# Side-chain swaps in a nanobody against a Cytophagales toxin

The target was a toxin from Cytophagales, possibly a single domain of it.

Target sequence: MVLYQLSPAAEEDLIAIWLYLAENASEQVADNIIDELSDACQHLAQNPLTGRNRNELRKDLRSFPVSSYLIFYDIIALNHIVVRRVLHQRRDVNTILEG

Starting nanobody, numbered sequentially along the chain: QVQLQESGGGLVQAGGSLRLSCAASGRLFSNVVFGWYRQAPGKERELVATINPDGDTLYADSVRGRFTIARDNAKNTVYLQMNSLNPEDTAVYYCNANDVNYRSGEYTNYWGQGTQVTVSS

Folding the sequences together gives this model.
């Protein structure tokens, strides 16, 4: 069984993304983007080496682009990832991921 | 149209070795993650080993130290060297290519038809 988990911060990121898109575009656009992000998380769990290595940001962190967003995740084990953040590509990723 | 063809399976006695090959034909993007999966009767298909374009690898705990995945980009071929085989390794082994377009975030999974590996006690 292929599993992914969302960290609390990633859950909050997805909620914020949905609310922003629902407010500034439509609920349909917001739903579609969240579905794309969720589908990508499932596929990353199935193929964990798909994301590029981002050791310059945090040891063993990986990222994968979906639309205008980046999914940041850790590989816990084969077929098990934890999504750490989901951030818009234009944000200051270095500052946001420090902590 | 991408096609994957596995070869190298067969019957081997416990303690033996096999080398599986998977040749990819057709056009793939430069960011392909290859994997070997296996499925024993009545079980779910499981990822055994995977390798990305940079040469990073991951292995299932059950095969670590015994199996080695490698790729030959010039031949568009991925290999699985299986050593110290035991009957629990008996399964159909499938090659997978996860072909990724990092500009769009689109990806396509291609699967081979599988090759049987049977390890007798």
């Amino acid at each position: 069984m292929v599993l992914y988990q969302l960290s609390p911060a990633a859950e909050e990121d997805l909620i914020a993304i949905w609310l922003y898109l629902a407010e500034n575009a439509s609920e349909q656009v917001a739903d579609n983007i969240i579905d794309e992000l969720s589908d990508a998380c499932q596929h990353l769990a199935q193929n964990p080496l798909t994301g590029r290595n981002r050791n310059e940001l945090r040891k063993d962190l990986r990222s994968f682009p979906v639309s205008s967003y980046l999914i940041f995740y850790d590989i816990i084990a084969l077929n098990h990832i934890v999504v750490r953040r989901v951030l818009h590509q234009r944000r200051d990723v270095n500052t946001i991921l420090e902590g | 149209q991408v096609q994957l063809q596995e070869s190298g399976g067969g019957l081997v006695q416990a303690g033996g070795s096999l080398r599986l090959s998977c040749a990819a034909s057709g056009r793939l993007f430069s960011n392909v993650v290859f994997g070997w999966y296996r499925q024993a009767p009545g079980k779910e298909r499981e990822l055994v080993a995977t390798i990305n374009p940079d040469g990073d690898t991951l292995y299932a705990d059950s095969v670590r130290g015994r199996f080695t995945i490698a790729r030959d980009n010039a031949k568009n071929t991925v290999y699985l060297q299986m050593n110290s085989l035991n009957p629990e390794d008996t399964a159909v082994y499938y090659c997978n290519a996860n072909d990724v377009n990092y500009r769009s975030g689109e990806y396509t999974n291609y699967w081979g038809q599988g090759t049987q590996v049977t390890v007798s006690s």

All structures and binding outcomes described here were computed by a prediction model, not measured in a laboratory.

## 1. T50Y + L58I

In the binder's CDR2, T50 packed against target L49, and L58 lay against target P48, L49, I75 and L78. With T50Y + L58I, the binder was predicted to rank far below the starting design. No reliable binding pose emerged, and both swaps were dropped. A bulky ring at 50 or earlier side-chain branching at 58 may have spoiled the fit around target L49.

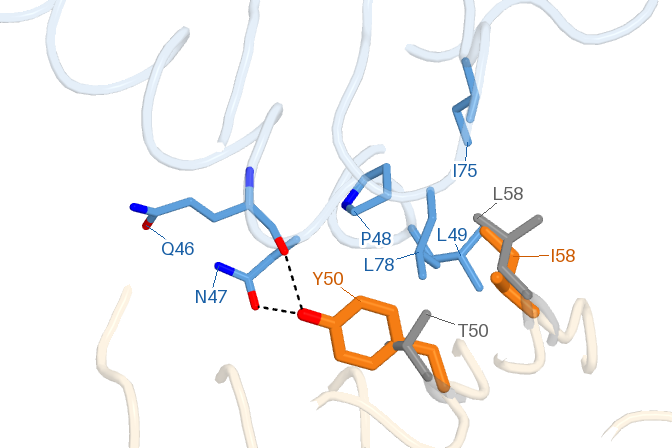
Binder swaps T50Y + L58I near target P48, L49, I75 and L78, with old side chains in gray, new ones in orange and target residues in blue. In every panel, a dashed line is a polar contact in that particular model; the description keeps to bonds found in a majority of the models.

## 2. N52M + Y107L

Binder N52 in CDR2 touched target L49, while Y107 in CDR3 rested on target H43 and F64. The call for N52M + Y107L was a steep fall in predicted binding. The model could not place this candidate with confidence, and it was discarded. Losing a compact polar group at 52, an aromatic ring at 107, or both could have been responsible.

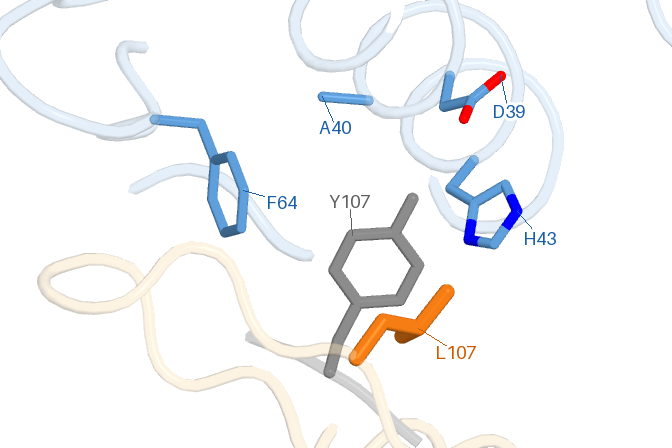
Y107L overlaid on the earlier design's pose, with target D39, A40, H43 and F64.

## 3. Y102F + G105K + Y107W

In CDR3, binder Y102 packed on target F64 and P65 and hydrogen-bonded to the backbone of target T50. G105 only grazed F64 and P65, and Y107 lay against H43 and F64. When Y102F + G105K + Y107W was applied, predicted binding went up, making this the best design so far.

F102 kept the packing without the hydrogen bond, and K105 reached target V66. W107 covered target A40, H43, T50 and F64 and hydrogen-bonded to H43. Binder N52 gained a hydrogen bond to the target L49 backbone, while those from binder Y37 to target N47 and binder N98 to target T50 disappeared. The broader tryptophan ring plausibly helped, but no swap could be credited individually.

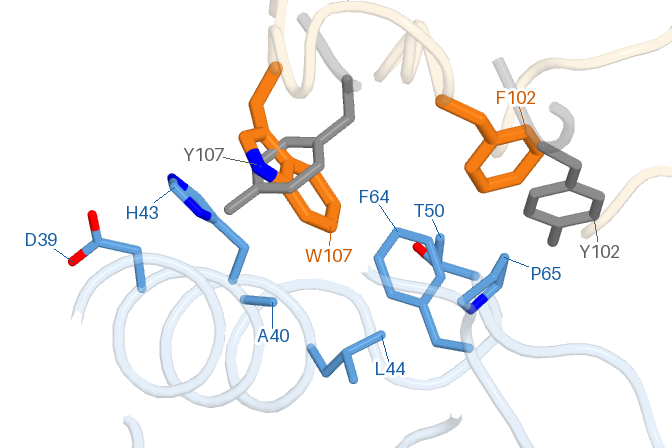
Y102F and Y107W beside target A40, H43, T50, F64 and P65.

## 4. F102S

Binder F102 sat against F64 and P65 on a target strand. With F102S, the binder likely ranked alongside the best design so far, and the swap was not kept. Serine touched only F64, while binder K105 picked up a contact with target E36. The ring at 102 seemed dispensable, although the lysine contact may have offset its loss.

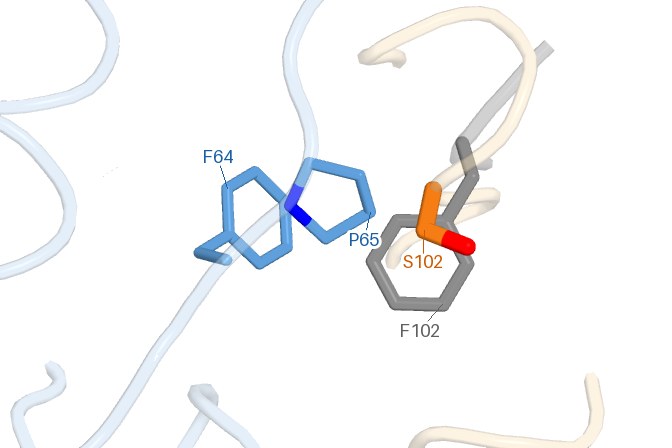
F102S beside target F64 and P65.

## 5. N98Y

Binder N98 in CDR3 packed against target N47. For N98Y, the call was that predicted binding stayed flat, so asparagine was retained. Tyrosine still touched N47 and added a hydrogen bond to target H43, but binder W107 lost contact with target T50. The gain and the loss may have cancelled out.

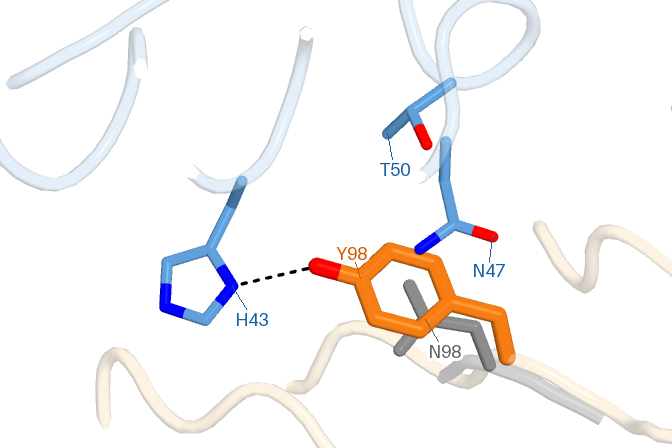
N98Y with target H43, N47 and T50.

## 6. N52Y + W107S

Binder N52 packed on target L49 and hydrogen-bonded to its backbone, and W107 spanned target A40, H43, T50 and F64. Once N52Y + W107S was applied, predicted binding went down sharply. No dependable pose was found, and neither swap was kept. Crowding at 52 and lost ring packing at 107 were both plausible causes.

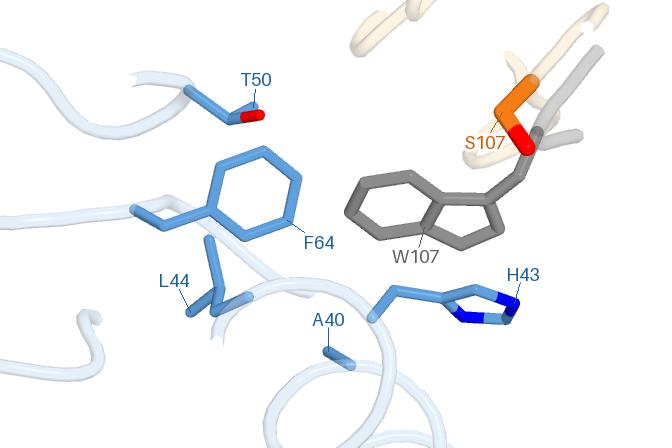
W107S superimposed on the earlier design's pose, with target A40, H43, T50 and F64.

## 7. D56N

Binder D56 in CDR2 touched target L49 and formed a salt bridge with target R62. With D56N, the binder was predicted to rank below the best design so far, and aspartate stayed. Asparagine preserved the L49 contact but offered R62 only a neutral hydrogen bond. Because the two side chains are similar in size, the loss probably reflected the missing negative charge.

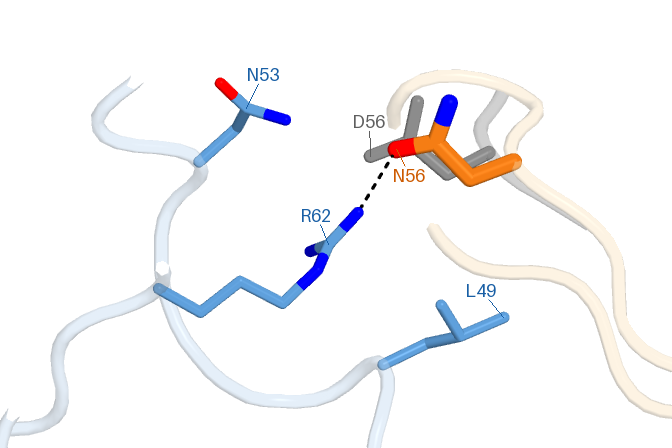
D56N with target L49, N53 and R62.

## 8. N52H

Binder N52 lay against target L49, hydrogen-bonded to its backbone. The call for N52H was a large drop in predicted binding. The candidate had no trustworthy pose and was set aside. Histidine can also form hydrogen bonds, but its larger, rigid ring probably did not fit so close to the target loop.

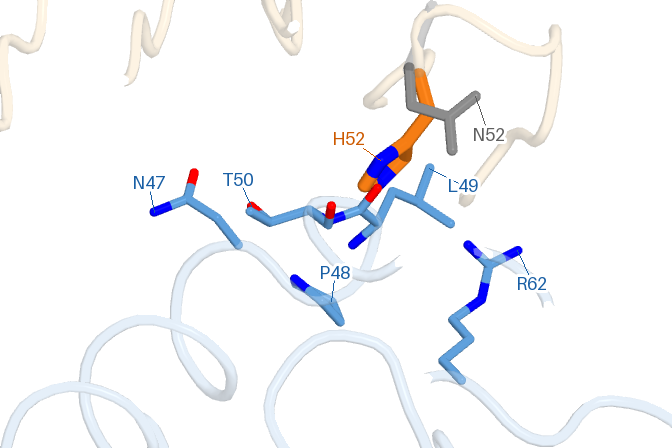
N52H laid onto the earlier design's pose, with target P48, L49, T50 and R62.

## 9. V100Y

Binder V100 in CDR3 packed against target F64. When V100Y was applied, binding was predicted to rise, and the candidate became the best design so far. Tyrosine had the same partner, F64. Its aromatic ring may have covered the phenylalanine more fully than valine could, improving an existing contact.

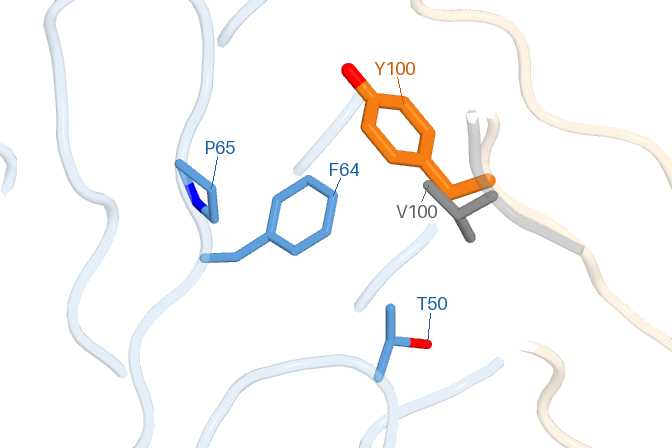
V100Y beside target T50, F64 and P65.

## 10. N52Q

Binder N52 still packed on target L49 and held its backbone through a hydrogen bond. With N52Q, the predicted rank was far below that of the best design so far. The model settled on no convincing pose, and asparagine remained. Glutamine carries the same amide on a chain one carbon longer, so this site appeared to demand a short reach as well as suitable chemistry.

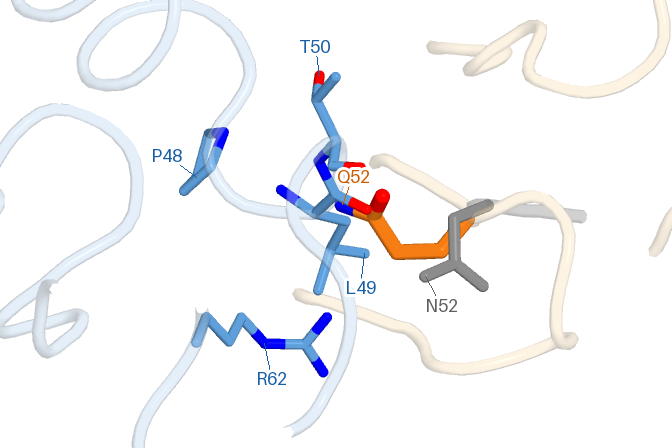
N52Q overlaid on the earlier design's pose, with target P48, L49, T50 and R62.

## 11. P53T + D99E

Neither binder P53 in CDR2 nor D99 in CDR3 made lasting contact with the target. The call for P53T + D99E was an increase in predicted binding, and both were carried forward in the new best design so far. The new residues also lacked stable target contacts, and binder L58 lost its contact with target P48. The contacts did not explain the gain, though a change in loop shape or flexibility was possible.

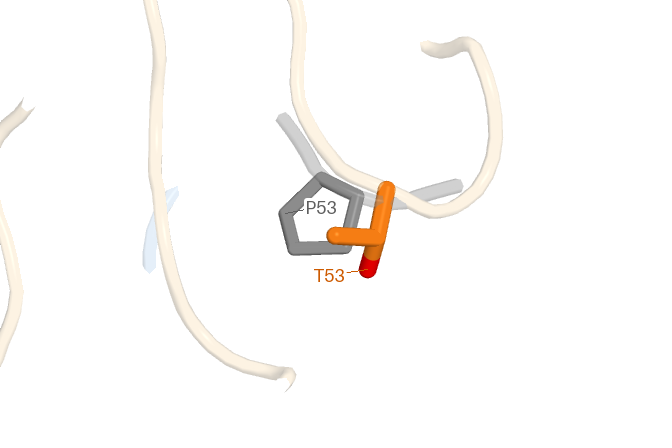
P53T, with no target residue close enough to be drawn.

## 12. T53S + F102Y + W107F

Binder T53 had no regular target partner, F102 packed on target F64 and P65, and W107 touched target H43, T50 and F64. When T53S + F102Y + W107F was applied, predicted binding went down, so all three were dropped.

Y102 kept only P65, and F107 no longer reached target T50. Binder N98 lost a hydrogen bond to target N47, while binder L58 regained target P48. Thinner packing around target T50 and F64 may have caused the decline, but the swaps were not separated.

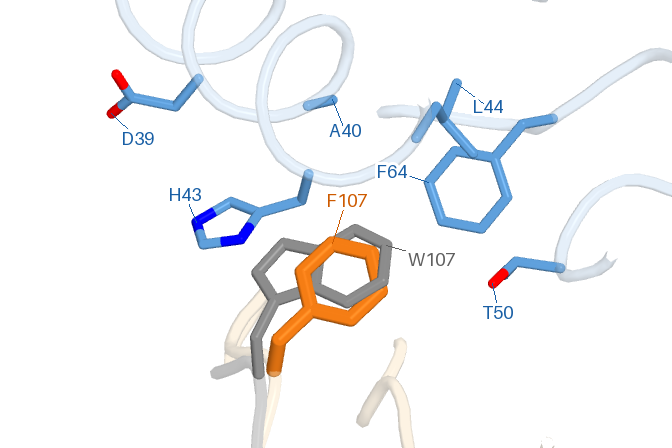
W107F with target A40, H43, T50 and F64.

## 13. T50Y

Binder T50 packed against target L49. With T50Y alone, the binder likely ranked far below the best design so far, and threonine was kept. Tyrosine hydrogen-bonded to the backbone of target Q46 and packed on N47 and P48, but the L49 contact was gone. The extra contacts apparently could not replace a small residue's close fit against L49. This swap could also have accounted for the first candidate's result, leaving the effect of L58I unknown.

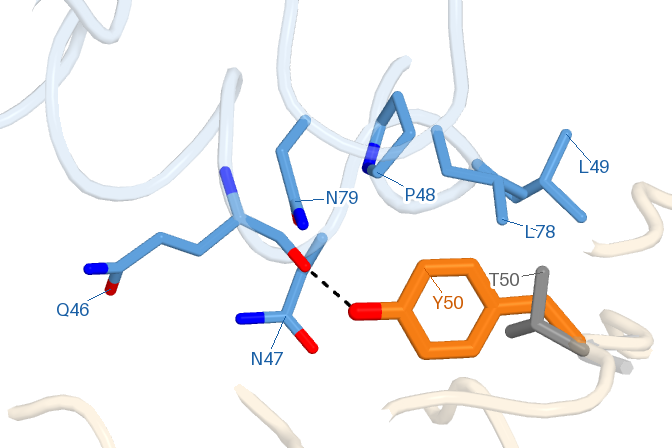
Binder T50Y with target Q46, N47, P48 and L49.

## 14. T108I

Binder T108 in CDR3 had no persistent contact with the target. For T108I, the call was essentially unchanged predicted binding, and the swap was not adopted. Isoleucine did not engage the target either, so its added hydrophobic surface presumably had nothing to act on.

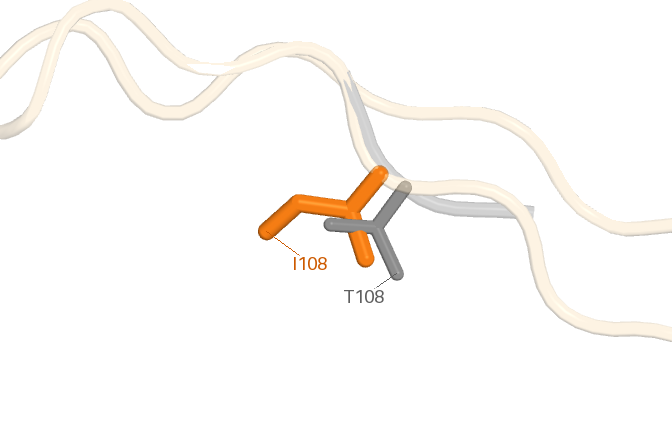
T108I, with no target residue near enough to show.

## 15. W107T

Binder W107 lay across target H43, T50 and F64. When W107T was applied, predicted binding fell, and tryptophan was retained. Threonine packed on H43 and hydrogen-bonded to it but reached neither T50 nor F64. New contacts from binder L58 to target P48 and binder Y100 to target H43 did not make up the difference. The large ring probably mattered because it bridged a helix, a loop and a strand of the target.

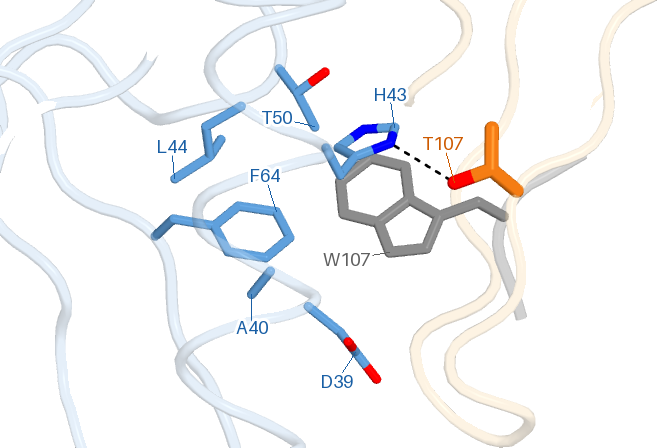
W107T beside target H43, T50 and F64.

## 16. V33Y + Y100V

Binder V33 in CDR1 packed on target L49 and T50, and Y100 rested on target F64. With V33Y + Y100V, the binder was predicted to rank far below the best design so far. Its pose could not be resolved, and the pair was discarded. Earlier designs had docked with valine at 100, so crowding by tyrosine at 33 was the likelier cause, although it was not tested alone.

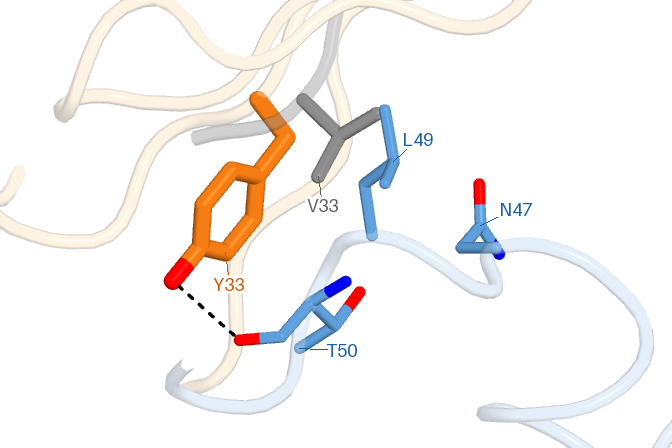
V33Y with target N47, L49 and T50.

## 17. D56N + L58Y

Binder D56 touched target L49 and paired with target R62, while L58 packed on target L49, I75 and L78. The call for D56N + L58Y was a severe loss of predicted binding. No credible pose was obtained, and neither swap was kept. D56N alone had cost less in an earlier design, suggesting that tyrosine at 58 also fitted poorly into this aliphatic patch.

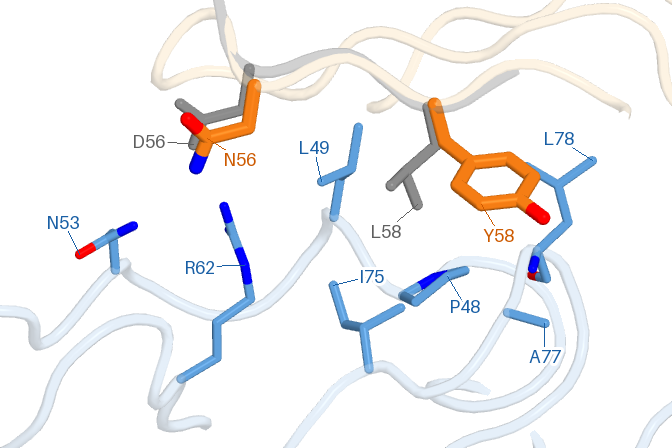
D56N + L58Y superimposed on the earlier design's pose, with target L49, R62, I75 and L78.

## Final design and target preferences

The best design overall was candidate 11, which carried P53T + D99E + Y100 in place of V100, together with the earlier Y102F + G105K + Y107W. It was predicted to bind far better than the starting nanobody, with a confidently modelled interface.

Final sequence: QVQLQESGGGLVQAGGSLRLSCAASGRLFSNVVFGWYRQAPGKERELVATINTDGDTLYADSVRGRFTIARDNAKNTVYLQMNSLNPEDTAVYYCNANEYNFRSKEWTNYWGQGTQVTVSS

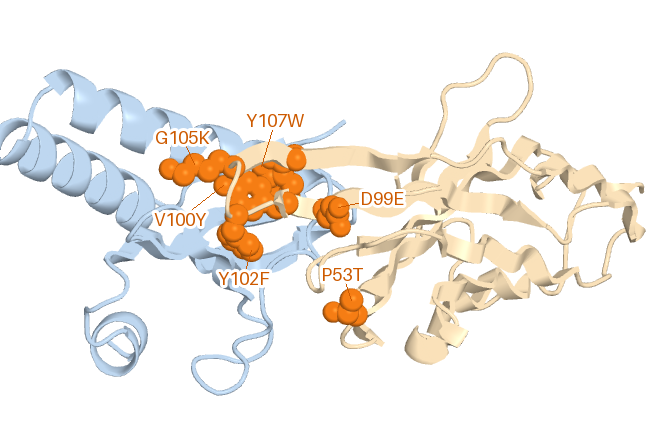
The final complex, with the target in pale blue, the binder in pale orange and side chains that differ from the start as orange spheres.

The predictions favored a close fit around target L49, supplied by binder V33, T50, N52, D56 and L58. The preferred residues were a small threonine at 50, a short asparagine at 52 to bond with the L49 backbone, and a negative charge at 56 facing target R62. Aliphatic side chains were retained at 33 and 58, though replacements there were tried only in pairs. Binder L58 also covered target I75 and L78, and framework L47 added packing on L78.

Around target H43, T50 and F64, the predictions favored large aromatic residues, namely tyrosine at binder position 100 and tryptophan at 107. Positions 98, 102 and 108 each tolerated a swap without benefit. Binder K105 formed a salt bridge with target E36 in the final model, but its contribution was never isolated, nor were those of T53 and E99. The changes to avoid, according to the predictions, were larger side chains beside target L49, loss of the charge opposite target R62, and a small residue at binder position 107.